The target is the ribosomal N-acetyltransferase YdaF: MKQILTNFSKNFVEKRGIKWGIELKGTDGIIGTIGFQEWFHEHKRAELSYALFPNYWGKGYATEAVSKVISYGFKELDLTRIGAIVFIENKASNKLLTNLGFKKEGILRDYMYQNDVSFDTNLYSLLSVKP

The starting binder is an antibody Fv, numbered sequentially along each chain: VH: EVQLVESGGGLVQPGGSLRLSCAASGFTSDTSQTHWVRQAPGKGLEWVAYIIPSIGKIDYADSVKGRFTISADTSKNTAYLQMNSLRAEDTAVYYCSRSRVMEPNGIQRFYWGQGTLVTVSS VL: DIQMTQSPSSLSASVGDRVTITCRASQAIDDYLAWYQQKPGKAPKLLIYAADYLDSGVPSRFSGSGSGTDFTLTISSLQPEDFATYYCQSYLGYLTFGQGTKVEIK

Predicted starting complex, target first:
């Protein structure tokens, strides 16, 4: 499986974020998006976000894309911490992050508001490893 | 069929070095976790180290930090444990264990090799 | 760091007995819990993962239950081949093992 990165390099410098499109090898068009937001250069941290179109769920594609973006964040963006916020009920994302070694740091109460309801979220982090 | 085969164990004097290998087959992703776990004679299982090659994540048990180095060669589907400054308490059977994510539910299942014996003795 | 405590450390039982082994995590681990069986000279054999998923080829007399911090492995009717040492294992983060429970013939 491959991905193609749609880069907002000017936004990266000016707006503290970067976003890519996800694409499978041999298919036309993107199957989802992935990126860093809330990138604080002086603190060497950023927040991971991603989404796939529903037809592509449950096939390991998000895991592959997330692992590549994590590697890029540590190696090329000099991050020391990558964070993630996940709805508690999003079993797929919670397992994906746990499988990639993210640590759950806690629960953020009523952190997200959607469809007239507030939701708790899990707070995850992954720290860079020095050689 | 999934297989893990450890090799590289043997008898070594205190202060010596050994390199263990864990050759894997039947794994198609470099996003899996590979762990080394050891078991001293008559004792329980002790985690030693892990690596997730796709993201470069590595960690070690306190008892081996600075002496052991885990690495992987994804082109050979093989993980390694370089063991330096060996001590008598490092005597154990060393197992590799590697995860596989079961889709679509994302549940991890760990596979184990047969183990390789390391004896550190004068 | 997550610490896993098994109880009991050993037990004696007869063929046909119901055996229960418990495991407690020092902090919540959701369902990231596995059970292993190990016989002398052999690698650990996976029995249960995700707290209650029976691994393929494992006899149905084995079952797992629990979530969060308290977990149980049950053998409904002990067979001669079940005399072994059993380990619980958290896989939330790195692997953390209980100290083991030795099941012996009475």
């Amino acid at each position: 499986m491959k991905q193609i990165l749609t880069n907002f390099s000017k936004n990266f410098v000016e707006k503290r974020g970067i976003k890519w499109g996800i694409e499978l090898k041999g298919t036309d068009g993107i199957i989802g998006t992935i990126g860093f937001q809330e990138w604080f250069h002086e603190h060497k941290r950023a927040e991971l976000s991603y989404a796939l179109f529903p037809n592509y769920w449950g096939k390991g594609y998000a895991t592959e894309a997330v692992s590549k973006v994590i590697s890029y964040g540590f190696k090329e963006l000099d991050l020391t911490r990558i964070g993630a916020i996940v709805f508690i009920e999003n079993k797929a994302s919670n397992k994906l992050l746990t499988n990639l070694g993210f640590k759950k740091e806690g629960i953020l109460r009523d952190y997200m508001y959607q469809n007239d309801v507030s939701f708790d979220t899990n707070l995850y982090s992954l720290l860079s490893v020095k050689p | 069929e999934v297989q893990l085969v450890e090799s590289g164990g043997g008898l070594v004097q205190p202060g010596g070095s050994l390199r263990l290998s864990c050759a894997a087959s039947g794994f198609t992703s470099d996003t899996s976790q590979t762990h080394w776990v050891r078991q001293a004679p008559g004792k329980g299982l002790e985690w030693v180290a892990y690596i997730i090659p796709s993201i470069g994540k590595i960690d070690y048990a306190d008892s081996v930090k600075g002496r052991f180095t885990i690495s992987a060669d994804t082109s050979k589907n093989t993980a390694y444990l370089q063991m330096n400054s060996l001590r008598a308490e490092d005597t154990a059977v060393y197992y590799c264990s590697r995860s596989r994510v079961m889709e679509p539910n994302g549940i991890q299942r760990f596979y184990w090799g047969q183990g390789t014996l390391v004896t550190v003795s004068s | 760091d997550i610490q896993m405590t098994q109880s009991p450390s050993s037990l004696s039982a007869s063929v046909g007995d119901r055996v229960t082994i418990t495991c407690r995590a020092s902090q919540a681990i959701d369902d990231y819990l596995a059970w292993y069986q190990q016989k002398p000279g052999k690698a650990p054999k996976l029995l249960i993962y995700a707290a209650d998923y029976l691994d393929s080829g494992v006899p149905s007399r084995f079952s797992g239950s629990g979530s969060g911090t308290d977990f149980t492995l049950t053998i409904s009717s002990l067979q001669p081949e079940d005399f072994a040492t059993y380990y619980c294992q958290s896989y939330l983060g790195y692997l953390t093992f209980g100290q083991g429970t030795k099941v012996e013939i009475k």

Every structure and outcome described here comes from computational prediction rather than measurement.

Do heavy Ser54 to Arg and heavy Ile107 to Met loosen the binder's hold on the target? Yes, the predicted hold is greatly reduced. Ser54 in CDR-H2 only grazes target Ser67 and Ser71, and Ile107 in CDR-H3 grazes target Lys95. The edited design has no reliable pose. Arginine may crowd the target helix, but either edit could be responsible. The starting design remains the parent, the best so far.

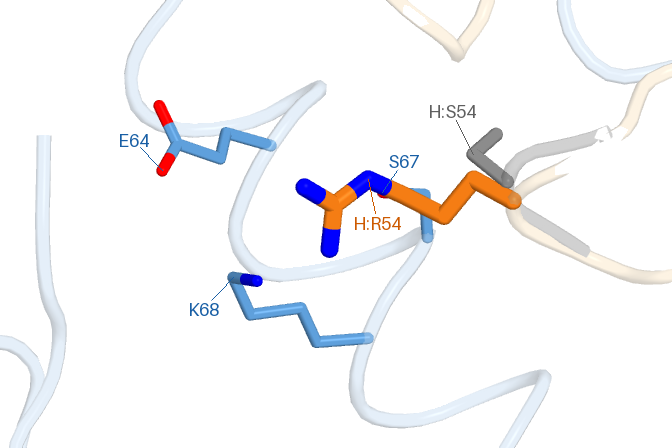
Heavy Ser54 to Arg, overlaid on the parent's pose near target Glu64, Ser67 and Lys68, with the old side chain gray, the new one orange and target residues blue. These views use one predicted model apiece and draw its polar contacts as dashes; the text goes by what most predictions agree on, which may be fewer bonds.

Consider heavy Ile52 to Gln: better binder, worse or equivalent? Far worse, by prediction. Ile52 in CDR-H2 rests against target Leu100, and with glutamine the complex cannot be modelled with confidence. A polar amide is probably a poor partner for that leucine.

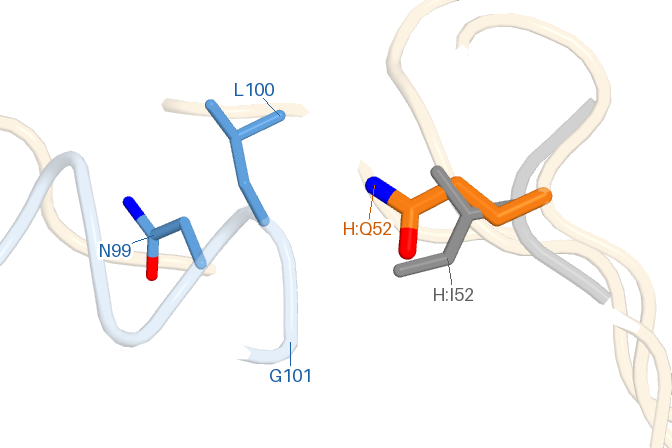
Heavy Ile52 to Gln beside target Asn99, Leu100 and Gly101.

Is binding diminished with heavy Ser54 to Ala? No, predicted binding is about the same. Alanine brushes target Ser67 and Ser71 just as serine does, suggesting that the hydroxyl adds little. The parent keeps its serine.

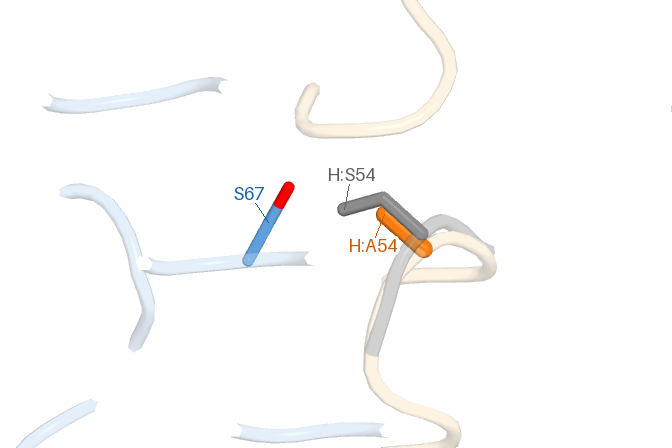
Heavy Ser54 to Ala beside target Ser67.

Imagine the parent with heavy Pro104 to His, light Tyr32 to Arg and light Leu92 to Phe. How would its affinity compare? Predicted affinity is lower. In the parent, Pro104 lies against target Gly58, while Tyr32 presses on target Thr98 and Leu92 skims it. No dependable pose emerges. Trading the tyrosine ring for a positive charge near target Lys95 could hurt, though no edit is isolated.

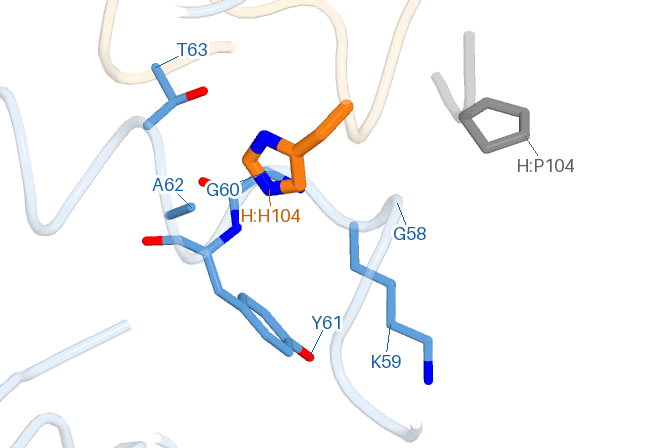
Heavy Pro104 to His, overlaid on the parent's pose near target Gly58 through Thr63.

Could heavy Gly56 to Ala, heavy Gly106 to Ala and light Leu92 to Ile boost binding? No, predicted binding falls sharply. Gly56 has no lasting target contact, Leu92 only skims target Thr98, and the Gly106 backbone hydrogen-bonds to target Asn99. The new pose is uncertain, and the contacts do not reveal which edit is at fault.

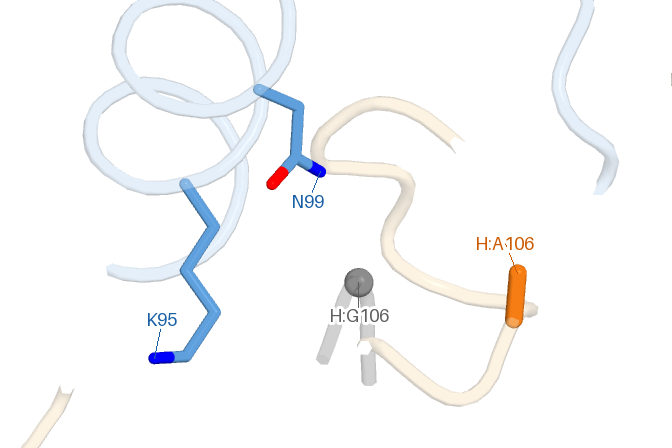
Heavy Gly106 to Ala, overlaid on the parent's pose near target Lys95 and Asn99.

Does heavy Ser99 to Gly weaken the hold? No, the modelled hold becomes firmer. Neither side of this CDR-H3 edit makes steady contact with the target, but heavy Gln108 gains a hydrogen bond to target Asn99. Glycine may let the loop settle more favorably. This design becomes the parent.

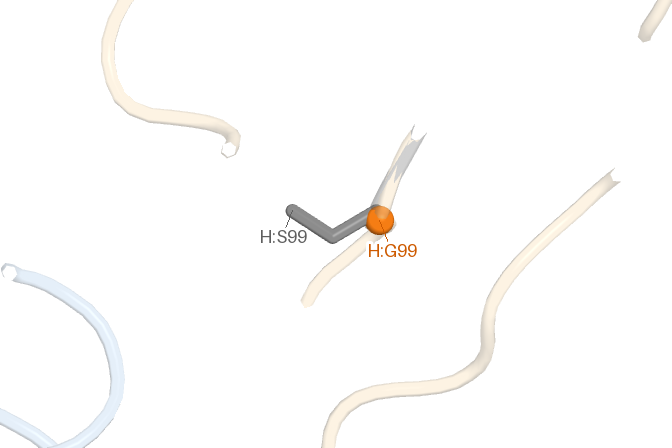
Heavy Ser99 to Gly, with no target residue close enough to draw.

Take heavy Ile52 to Phe, heavy Ile58 to Met and light Asp31 to Gln: better, worse or equivalent? A far worse predicted binder, without a trustworthy pose. In the parent, Ile52 meets target Leu100, Ile58 grazes target Val129, and Asp31 forms a salt bridge with target Lys95. Neutral glutamine cannot supply that charge pairing, a plausible but unproven cause.

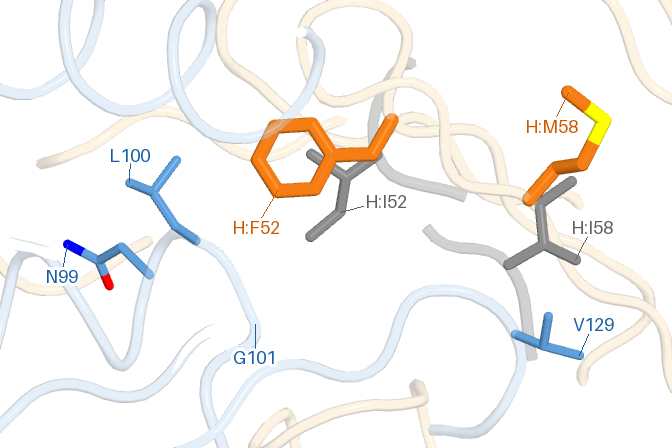
Heavy Ile52 to Phe and Ile58 to Met near target Leu100 and Val129.

Is binding diminished with heavy Ser54 to Tyr? Yes, it is predicted to be greatly diminished. Serine's light touch on target Ser67 and Ser71 gives way to an unreliable pose. With alanine tolerated and the arginine design also faring badly, space beside this helix appears tight.

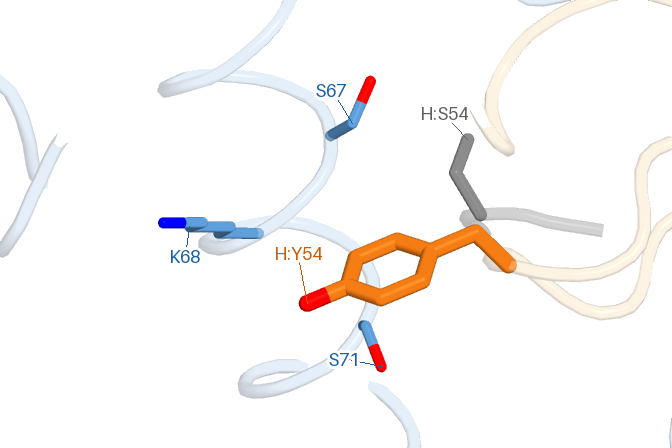
Heavy Ser54 to Tyr beside target Ser67, Lys68 and Ser71.

Suppose the parent carries heavy Lys57 to Phe, heavy Ile58 to Met and heavy Glu103 to Asp. How would affinity compare? It is predicted to be much lower. Lys57 lies along target Leu126, Ile58 grazes target Val129, and Glu103 rests on target Gly58. No convincing pose remains. A rigid ring or a shorter acid might fit poorly where long, flexible side chains sit, but their effects cannot be separated.

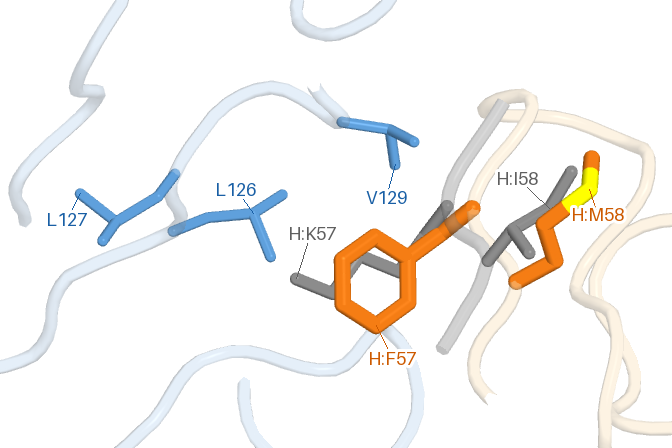
Heavy Lys57 to Phe and Ile58 to Met near target Leu126, Leu127 and Val129.

Could heavy Ile52 to Phe with heavy Pro104 to Trp strengthen binding? No, predicted binding stays level. Phenylalanine keeps the contact with target Leu100, so this ring can fit, while tryptophan only skims target Gly58. Heavy Gln33 and Gln108 lose their hydrogen bonds to target Asn99, and light Tyr32 gains one. Heavy Lys57 trades target Leu126 for a bond to the Leu127 backbone, and heavy Glu103 reaches target Gly60. Gains and losses seem to cancel, and the parent stays.

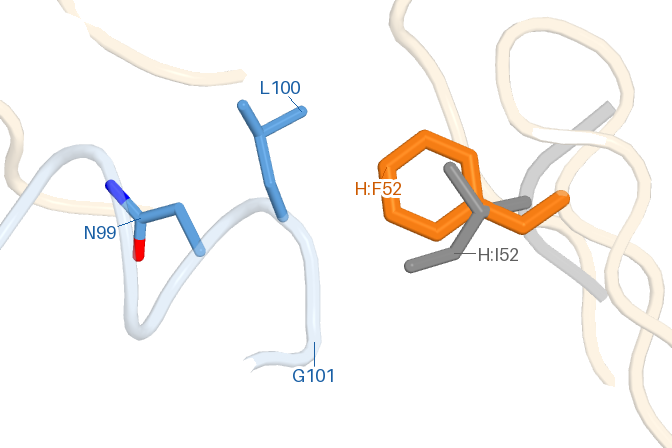
Heavy Ile52 to Phe beside target Asn99, Leu100 and Gly101.

Do heavy Thr31 to Ser, heavy Ile52 to Met and heavy Pro104 to Glu reduce the hold? No, the computed hold is firmer. Methionine preserves the hydrophobic contact with target Leu100, while the other two positions touch target Thr63 and Gly58 more lightly than before. Heavy Lys57 leaves target Leu126 to hydrogen-bond with the backbone of target Leu127 and Lys130, and heavy Glu103 meets target Gly60. These shifts may explain the gain, and all three edits enter the parent.

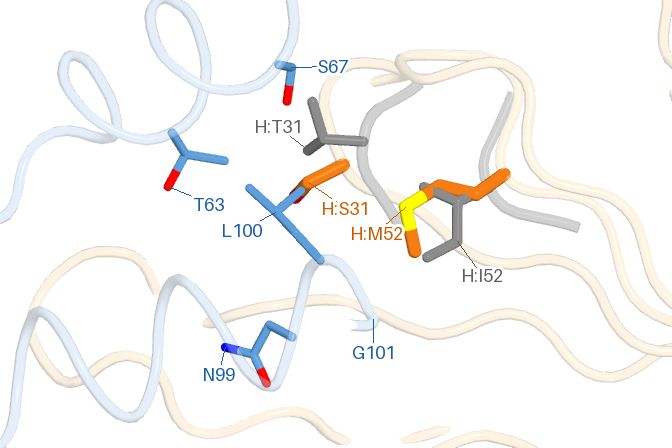
Heavy Thr31 to Ser and Ile52 to Met near target Thr63, Ser67 and Leu100.

Evaluate heavy Ser31 to His with light Tyr32 to Phe: better, worse or equivalent? Far worse in the prediction, with no secure pose. Ser31 in CDR-H1 grazes target Thr63 and Leu100, and Tyr32 in CDR-L1 leans on target Lys95 and Thr98. Histidine's bulk or the missing tyrosine hydroxyl could be responsible.

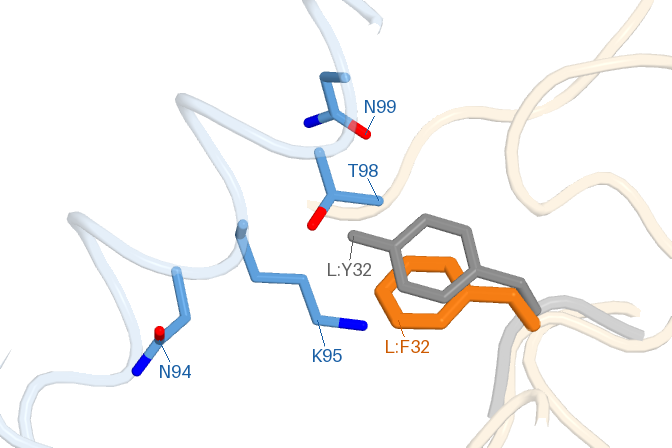
Light Tyr32 to Phe, overlaid on the parent's pose near target Lys95, Thr98 and Asn99.

Is binding diminished with heavy Ser29 to Phe, heavy Ser31 to Tyr and heavy Met52 to Ile? Yes, predicted binding drops steeply and the pose becomes doubtful. Ser29 has no steady target contact, and isoleucine at 52 has already suited target Leu100. Suspicion falls on the new rings, especially at 31, where serine sits close to target Thr63.

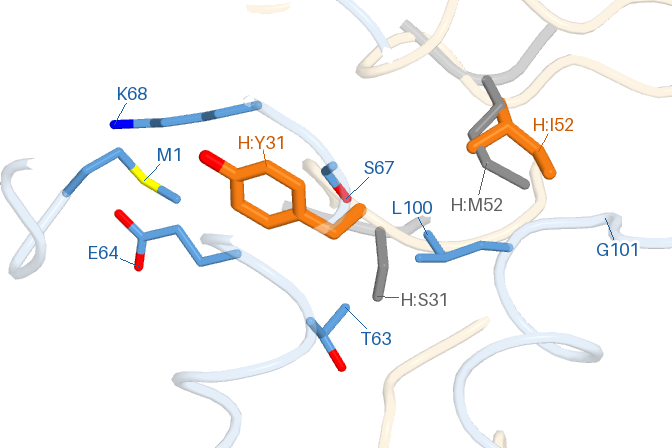
Heavy Ser31 to Tyr and Met52 to Ile near target Thr63, Ser67 and Leu100.

Picture the parent with heavy Met102 to Lys and heavy Gly106 to Asn. How would affinity compare? Predicted affinity is higher. Asn106 retains glycine's backbone bond to target Asn99, adds a hydrogen bond to the target Ala92 backbone, and nestles against target Lys95 and Leu96. Heavy Ile107 takes over from light Tyr32 against Lys95. Position 102 makes no steady contact either way, so the asparagine's amide is the likelier contributor, though it is not tested alone. Both edits carry forward.

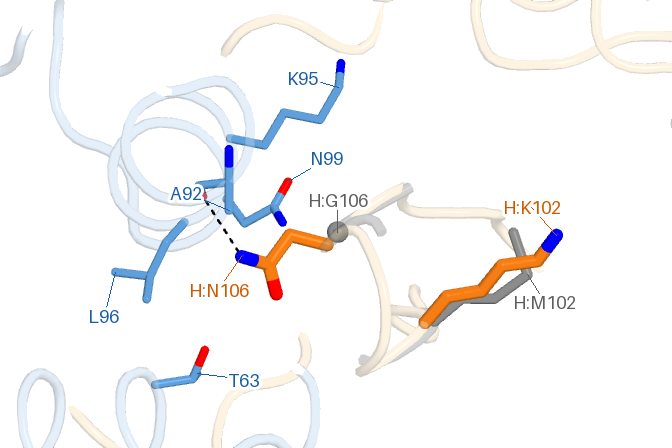
Heavy Gly106 to Asn and Met102 to Lys, with target Thr63, Ala92, Lys95, Leu96 and Asn99.

Could heavy Thr34 to Asn with heavy Met52 to Ile boost binding? Yes, predicted binding improves. Position 34 has no steady target contact before or after, and isoleucine replaces methionine against target Leu100. Heavy Ile55 now reaches that leucine too, while heavy Val101 and Gln108 close against target Asn99. The pair seems to tighten the surrounding fit, and both join the parent.

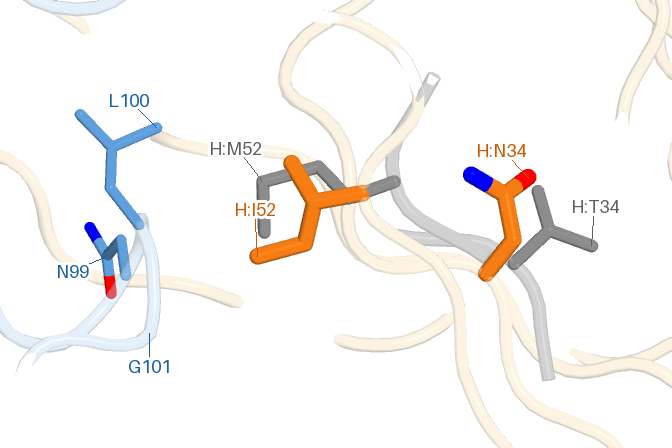
Heavy Met52 to Ile and Thr34 to Asn, with target Asn99, Leu100 and Gly101.

Do heavy Ser31 to Asp and heavy Ser54 to Asp loosen the hold? Yes, the modelled hold is reduced. In this parent, Ser31 hydrogen-bonds to target Ser67, whereas Asp31 lacks that bond and sits against target Leu100. Asp54 still only brushes target Ser67 and Ser71. The lost bond and a charge beside leucine may account for the decline.

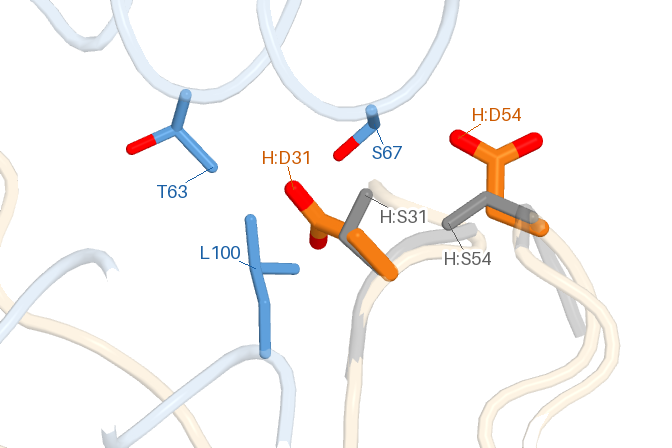
Heavy Ser31 to Asp and Ser54 to Asp near target Thr63, Ser67 and Leu100.

Weigh heavy Glu103 to Lys with light Asp31 to Asn: better, worse or equivalent? A far worse predicted binder, lacking a credible pose. Glu103 rests on target Lys59 and Gly60, and Asp31 pairs with target Lys95. One edit puts like charges together and the other removes a salt bridge's acid, so either could be costly.

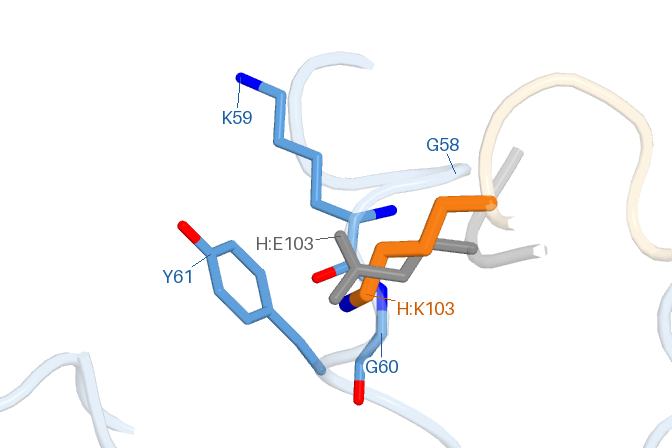
Heavy Glu103 to Lys, overlaid on the parent's pose near target Gly58, Lys59, Gly60 and Tyr61.

The best design carries heavy Thr31 to Ser, Thr34 to Asn, Ser99 to Gly, Met102 to Lys, Pro104 to Glu and Gly106 to Asn. It has a confidently modelled interface and is predicted to bind far better than the start: VH: EVQLVESGGGLVQPGGSLRLSCAASGFTSDSSQNHWVRQAPGKGLEWVAYIIPSIGKIDYADSVKGRFTISADTSKNTAYLQMNSLRAEDTAVYYCSRGRVKEENNIQRFYWGQGTLVTVSS VL: DIQMTQSPSSLSASVGDRVTITCRASQAIDDYLAWYQQKPGKAPKLLIYAADYLDSGVPSRFSGSGSGTDFTLTISSLQPEDFATYYCQSYLGYLTFGQGTKVEIK

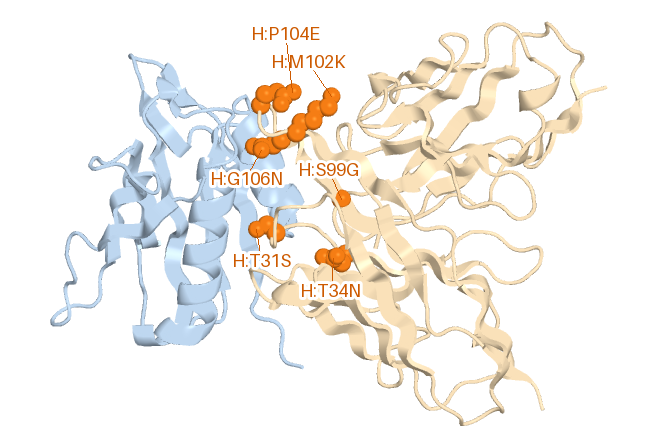
The final complex, with the target pale blue, the binder pale orange and side chains that differ from the start as orange spheres.

The predictions favor a binder centered on the target helix running from Ala92 to Leu100. Target Leu100 wants hydrophobic partners at heavy 52 and 55, with isoleucine serving at both. Target Asn99 takes hydrogen bonds from heavy Gln33, Gln108 and the backbone of 106, where asparagine also reaches target Ala92. Light Tyr32 covers and hydrogen-bonds to target Thr98.

Around that center, the models favor acids at light 31 and heavy 103, facing target Lys95 and Lys59, and a long lysine at heavy 57 near target Leu126. Small, uncharged residues suit heavy 31 and 54 beside target Ser67, and glycine at heavy 99 appears to help indirectly. The clearest things to avoid are polar glutamine at heavy 52 and bulky tyrosine at heavy 54. On the weaker evidence of combined edits, the predictions also disfavor rings or an acid at heavy 31, replacing light Tyr32, and removing the charges that face the target's lysines.